The surface that the binder covered on its target, a carboxypeptidase-like regulatory domain-containing protein from Flavobacterium sp., was made of loops, strand edges and a short helical stretch, with hydrophobic side chains flanked by acidic ones. Nothing was measured experimentally, and all structures and binding effects were computational predictions.

Target sequence: MRNFIFSFLALILIPAYMSGQDIKGKVSDKNGVGIPGAIISAAASRTSTDADFDGNFTIKAKAGETLKITMVGFDALSTKATAGVMSIKLQESKDSELKEVTVIGYGTRKKIDNT

Starting sequence of the 76-residue minibinder: SLEDEIKVKKLIRIIRRRFRSGLSTKEYKLFIRIFRRLLKNRDFSPEVRKEIKEIVKELKKALKKKEKKEKKKKSS

Predicted starting complex, target first:
Amino acid sequence: MRNFIFSFLALILIPAYMSGQDIKGKVSDKNGVGIPGAIISAAASRTSTDADFDGNFTIKAKAGETLKITMVGFDALSTKATAGVMSIKLQESKDSELKEVTVIGYGTRKKIDNT
Amino acid sequence: SLEDEIKVKKLIRIIRRRFRSGLSTKEYKLFIRIFRRLLKNRDFSPEVRKEIKEIVKELKKALKKKEKKEKKKKSS
């Protein structure tokens, strides 16, 4: 029956209809403090936006695509875009992520003898 | 990096615009902590380092003023 062909074609077309929808959310720290100026990027949709004063954003992206959220002083986060209002929490960067210590390993004791 | 300097300057501008409406205690503490870590662990141009030091001073002053106000509210 041709009904299965129509159902298959409708399934194929769904991604095209979902393209460019408004994905909304809030970027906050672990305590719920909104992070102004956080950058939200959707590489697959080639869009980006900045969070406002309260950490709220709206970006054109497809549900299910990866969003990358970045801000100075915070670890970058990748998460899947969802329909509805997203709540995105960033972790503050630790001193160890600004790693002088890893480079100091070149001025090192020779570790070969320890194995 | 230049990108990090642009982001830091943008954050400073955003925070300064919020000074008229005030920040929560949690917001003050977060931004002071972030900027102090950035000064400790990143190389920035002298101009950007000066701007960061200035906003930290402004944030600390505003936080002290807010805490003083909250003490008066409790005692009345």

The binder faced this surface with its first two helices. Its Leu11, Ile14, Phe31, Ile34 and Leu38 lay over a patch that included the target's Pro36, Phe53, Met71, Val72 and Phe74, while lysines and arginines paired with the target's Asp50, Asp54, Glu92 and Asp95. Each mutant was made from and compared with the best design so far, called the reference.

Carrying D4M, the binder was predicted to bind more weakly than the reference. Asp4, near the start of helix 1, had only grazed the target's Val72. Methionine might have suited that nonpolar neighbor, but the mutant had no reliable docking arrangement, and so faint an original contact did not explain the loss.

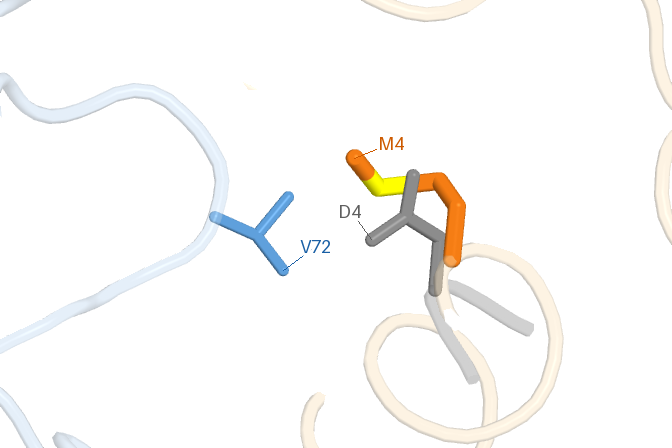
D4M beside the target's Val72, with the old side chain in gray, the new one in orange and target residues in blue. Dashes in these pictures mark polar contacts in a single prediction; the text follows the consensus of the predictions, so the two can differ.

L30V registered as a probably neutral change in predicted binding. Leu30 in helix 2 had rested against the target's Asp29, Val33 and Glu92. The binder docked differently with the shorter valine, which met the target's Gly37 and Asp50 instead, so the tie did not show that valine could do leucine's job in the original site. Leu30 stayed.

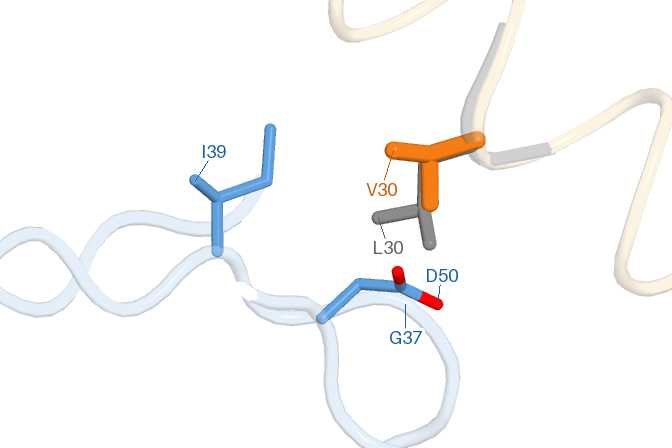
L30V with the target's Gly37, Ile39 and Asp50, the old binder overlaid on the new pose.

Against the target, the L30F mutant was predicted to perform far worse than the reference. No dependable pose emerged with phenylalanine in place of the leucine. A rigid aromatic ring may have been too bulky for the space among the target's Asp29, Val33 and Glu92, given that the smaller valine had been tolerated, albeit in another pose.

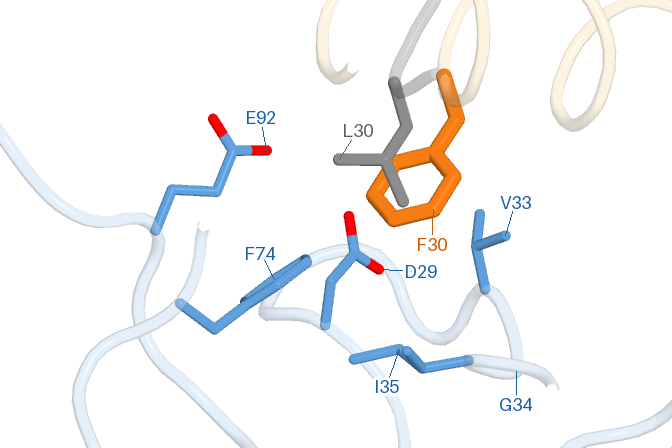
L30F among the target's Asp29, Val33, Gly34, Ile35, Phe74 and Glu92.

With K10Y/L38M, the binder was expected to be much weaker than the reference. Lys10 in helix 1 had formed a salt bridge with the target's Asp50, and Leu38 in helix 2 had leaned on its Val72. Tyrosine removed the positive charge, methionine replaced a branched side chain with a more flexible one, and the complex could not be modelled with confidence. Either mutation might have been responsible.

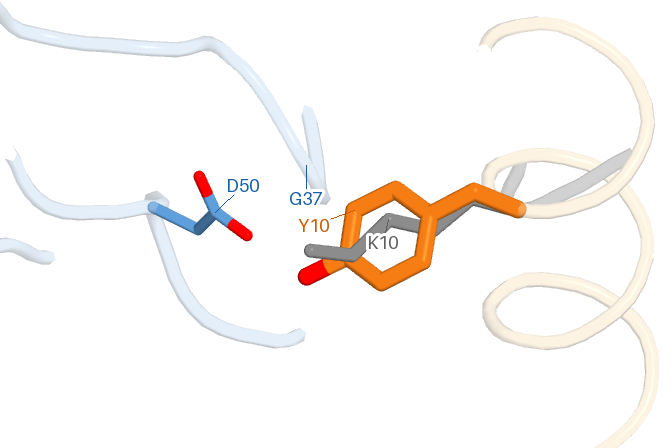
K10Y near the target's Gly37 and Asp50, the mutant overlaid on the earlier pose.

K26L/N41H came out as a large predicted loss of binding. At opposite ends of the helix 2 interface, Lys26 had lain against the target's Val33 and Asn41 had hydrogen-bonded to its Asp95. The mutant found no convincing placement. Histidine's ring may have fitted poorly where the small amide had been, but its effect could not be separated from the loss of the lysine.

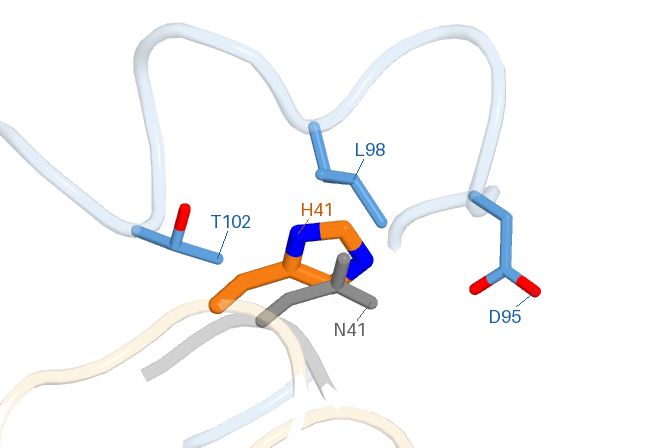
N41H near the target's Asp95, Leu98 and Thr102.

The V48L mutant performed better than the reference in the predictions. Position 48 lay in helix 3, and neither valine nor leucine there touched the target consistently. Elsewhere, the binder's Asn41 gained packing against the target's Asp95 and Lys99. Leucine favors helices more than valine does and may have steadied the fold behind helix 2, an indirect effect that could only be inferred. V48L was carried forward in the new reference.

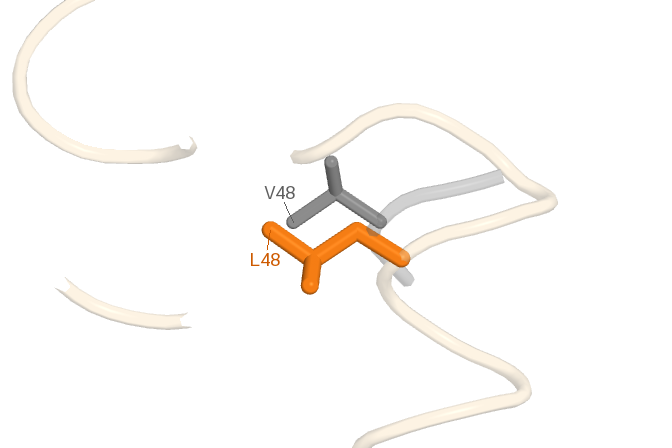
V48L, with no target residue close enough to be drawn.

Bearing N41E, the binder was modelled as far weaker than this reference. Asn41 had been hydrogen-bonded to the target's Asp95 and nestled against Asp95, Leu98 and Lys99. With glutamate, no trustworthy pose remained. The mutation lengthened the side chain, removed its hydrogen-bond donor and put a negative charge near an aspartate, all plausible reasons for the loss.

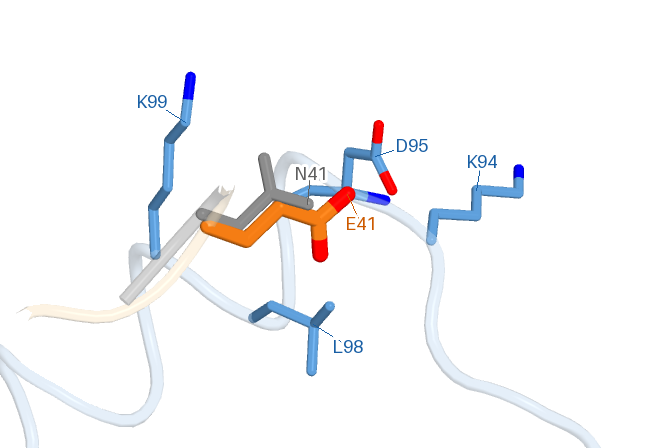
N41E with the target's Lys94, Asp95, Leu98 and Lys99, the mutant overlaid on the earlier pose.

For R18A/N41Q, the prediction was a much worse binder. Arg18 in helix 1 had both covered the target's Phe53 and paired with its Asp54, and alanine could offer neither the reach nor the charge. Glutamine kept the amide of Asn41 but extended it by one carbon. Docking was again uncertain, and the blame could not be divided. Still, every replacement of Asn41 had been larger than asparagine, which suggested a tight fit beside the target's Asp95.

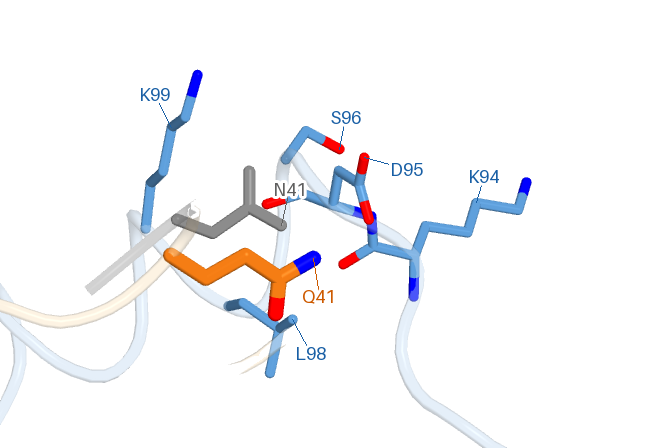
N41Q with the target's Lys94, Asp95, Ser96, Leu98 and Lys99, the mutant overlaid on the earlier pose.

Against the target, the D4Q mutant was computed to fare far worse than the reference. Asp4 had no persistent target contact in this background, and glutamine merely brushed the target's Val72 and Glu100. The binder's Asn41 meanwhile lost its hydrogen bond to the target's Asp95. Aspartate near a helix's amino terminus can stabilize it, so glutamine, like methionine earlier, may have unsettled the binder itself.

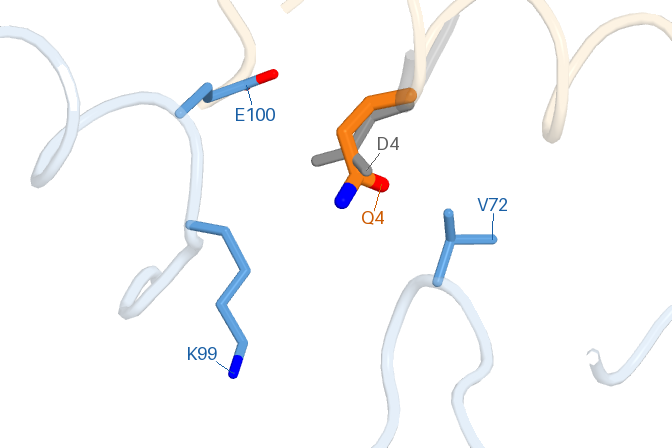
D4Q near the target's Val72, Lys99 and Glu100, the old binder overlaid on the new pose.

Carrying E3W/L38A, the binder was predicted to bind much more weakly than the reference. Glu3 in helix 1 had no regular partner on the target, whereas Leu38 had sat against the target's Val72. The mutant could not be placed reliably. Alanine probably left a gap in the hydrophobic contact, though the bulky tryptophan could also have done harm.

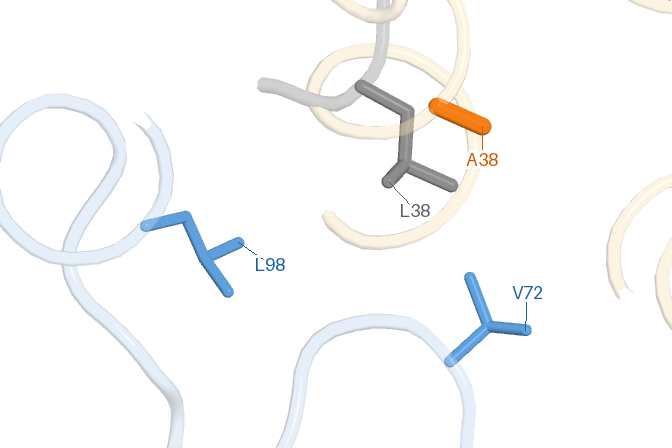
L38A near the target's Val72 and Leu98.

I14M/E47Q emerged as a large gain in predicted binding. Ile14 in helix 1 had touched the target's Pro36 and Phe53; methionine kept both and also reached Gly37 and Asp52. Its longer, unbranched chain seemed well suited to lying along this stretch. Position 47 in helix 3 made no lasting target contact as glutamate or glutamine, although removing a negative charge might have helped near an acidic surface. Neither mutation was tested alone, and both joined V48L in the new reference.

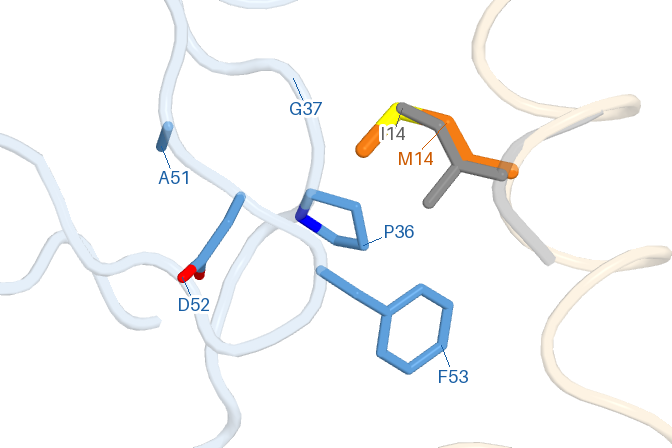
I14M against the target's Pro36, Gly37, Ala51, Asp52 and Phe53.

The K7Y/K26L mutant was predicted to perform far below that reference. Lys7 in helix 1 had rested on the target's Ile39. Tyrosine kept that contact, added Gly37, Met71 and Val72, and hydrogen-bonded to the Gly37 backbone, while the binder's Leu26 met the target's Val33 just as lysine had. However, the hydrogen bond from the binder's Asn41 to the target's Asp95 disappeared, and two positive charges were gone. Richer local packing evidently did not compensate.

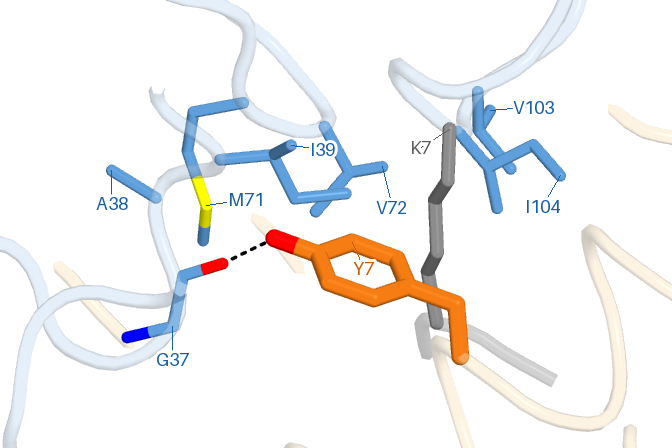
K7Y with the target's Gly37, Ala38, Ile39, Met71, Val72, Val103 and Ile104.

With K7Y/R37A, the binder was expected to be weaker than the reference. Tyr7 again bonded to the target's Gly37 backbone, now packing on Gly37 and Ile104. Arg37 in helix 2 had formed salt bridges with the target's Glu92 and Asp95, hydrogen-bonded to the Ser93 backbone and lain against Leu98; alanine only skimmed Val72, Gly73, Leu98 and Val101. The binder shifted, picking up contacts at the target's Asn31 and Ile35, but its Val8, Leu11 and Met14 parted from the target's Val72, Met71 and Gly37, respectively.

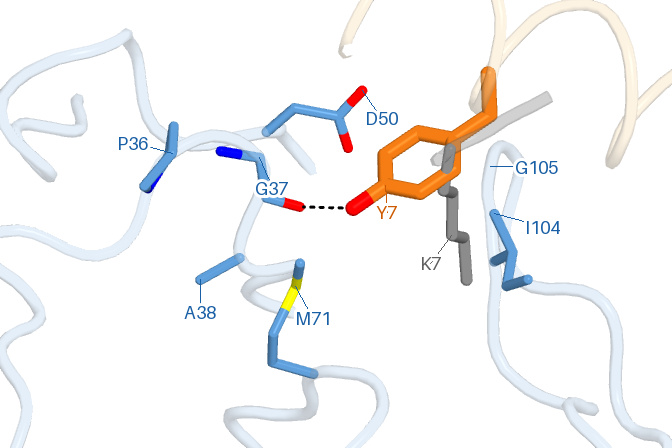
K7Y in the K7Y/R37A mutant, with the target's Pro36, Gly37, Ala38, Asp50, Met71, Ile104 and Gly105.

K7Y alone registered as a worse binder in the predictions. Tyrosine kept the lysine's contact with the target's Ile39 and again bonded to the Gly37 backbone. The pose shifted, giving helix 2 new contacts with the target's Met71, Gly73 and Phe74, while the same helix 1 contacts were lost as in K7Y/R37A. The ring may therefore have displaced helix 1. The deeper drop with K7Y/K26L suggested that replacing Lys26 had carried its own cost.

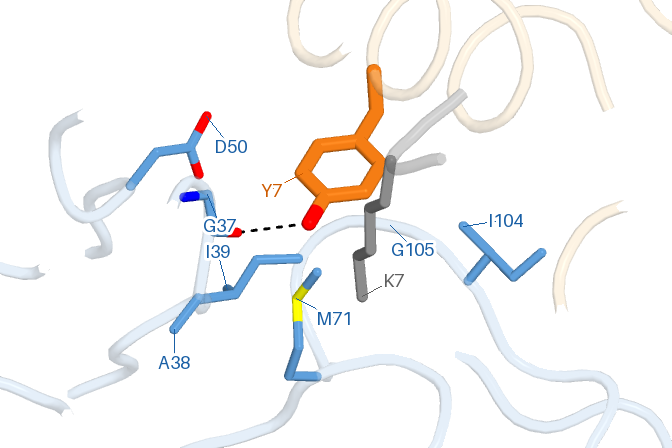
K7Y with the target's Gly37, Ala38, Ile39, Asp50, Met71, Ile104 and Gly105.

Tried on the current reference, the D4Q mutant was modelled as performing far worse against the target. Here Asp4 had packed on the target's Val72, and glutamine lay against Tyr106 and Gly107 instead. The binder's Val8 and Arg42 lost the target's Val72 and Leu98, respectively. Its Leu30 gained the target's Phe74, and its Glu27 escaped an unfavorable approach to the target's Asp54, but these apparently did not make up the difference.

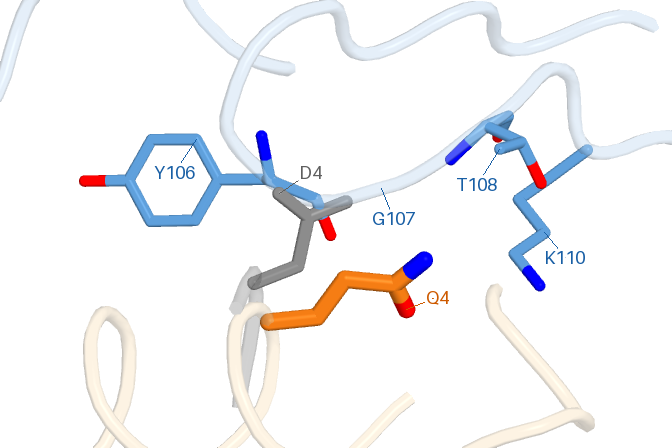
D4Q near the target's Tyr106, Gly107, Thr108 and Lys110, the old binder overlaid on the new pose.

Carrying R37A alone, the binder was computed to be much weaker than the reference. Alanine gave up the arginine's links to the target's Glu92, Ser93, Asp95 and Leu98, and scarcely reached Val72 and Gly73. The pose moved, and the binder's Val8, Leu11 and Met14 lost the target's Val72, Met71 and Pro36, respectively, despite some new contacts elsewhere. Arg37 thus appeared to anchor the whole arrangement. The contacts did not explain why its removal had cost less alongside K7Y.

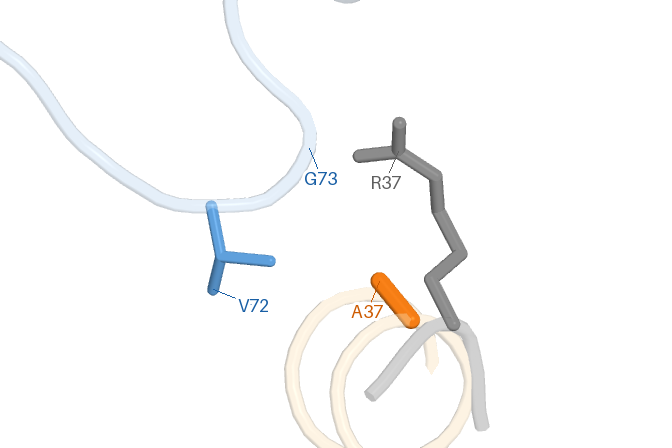
R37A near the target's Val72 and Gly73, the old binder overlaid on the new pose.

R42F came out as a much poorer binder by prediction. Arg42, in the loop after helix 2, had packed on the target's Leu98 and hydrogen-bonded to its backbone. Phenylalanine kept the packing but lost the bond, and the binder's Arg33 replaced its Ile34 in packing against the target's Glu92. Hydrophobic contact alone seemed insufficient at this edge.

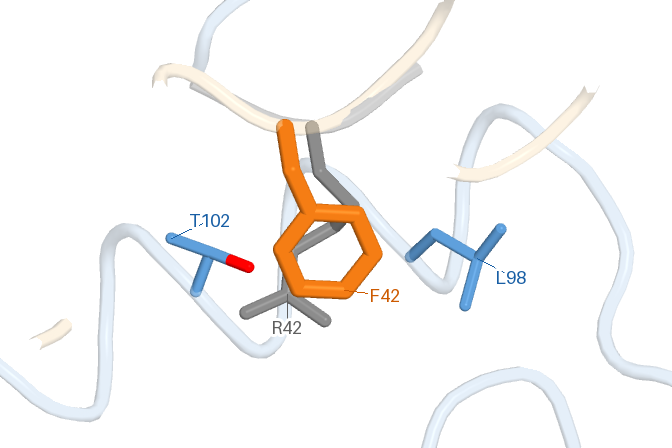
R42F beside the target's Leu98 and Thr102.

The best design overall was I14M/E47Q/V48L, which had a confidently modelled interface and was predicted to bind far better than the starting design.

Final sequence: SLEDEIKVKKLIRMIRRRFRSGLSTKEYKLFIRIFRRLLKNRDFSPQLRKEIKEIVKELKKALKKKEKKEKKKKSS

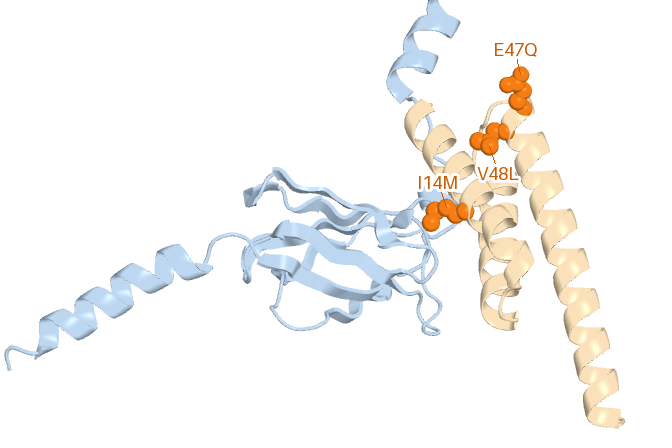
The whole final complex, with the target in pale blue, the binder in pale orange and side chains that differ from the start as orange spheres.

The predictions favored a hydrophobic center bordered by positive charges. In the center, the binder's Val8, Leu11, Met14, Phe31 and Ile34 covered the target's Pro36, Phe53, Met71, Val72 and Phe74. Flexible methionine at position 14, gained together with Gln47, suited the best design, as did Leu48 away from the interface. Position 30 accepted leucine or, in another pose, valine, but not phenylalanine.

At the border, the predictions favored arginine at binder position 37 for the target's Glu92 and Asp95, a compact asparagine at 41 for Asp95, and arginine at 42 for the Leu98 backbone. Keeping the binder's Lys10, Arg18, Lys26 and Leu38 also looked prudent, though they were only changed in pairs with other residues. The changes to avoid were replacing the binder's Asp4 with methionine or glutamine, putting aromatic rings at positions 7, 30 or 42, placing a larger or acidic residue at 41, and truncating Arg37.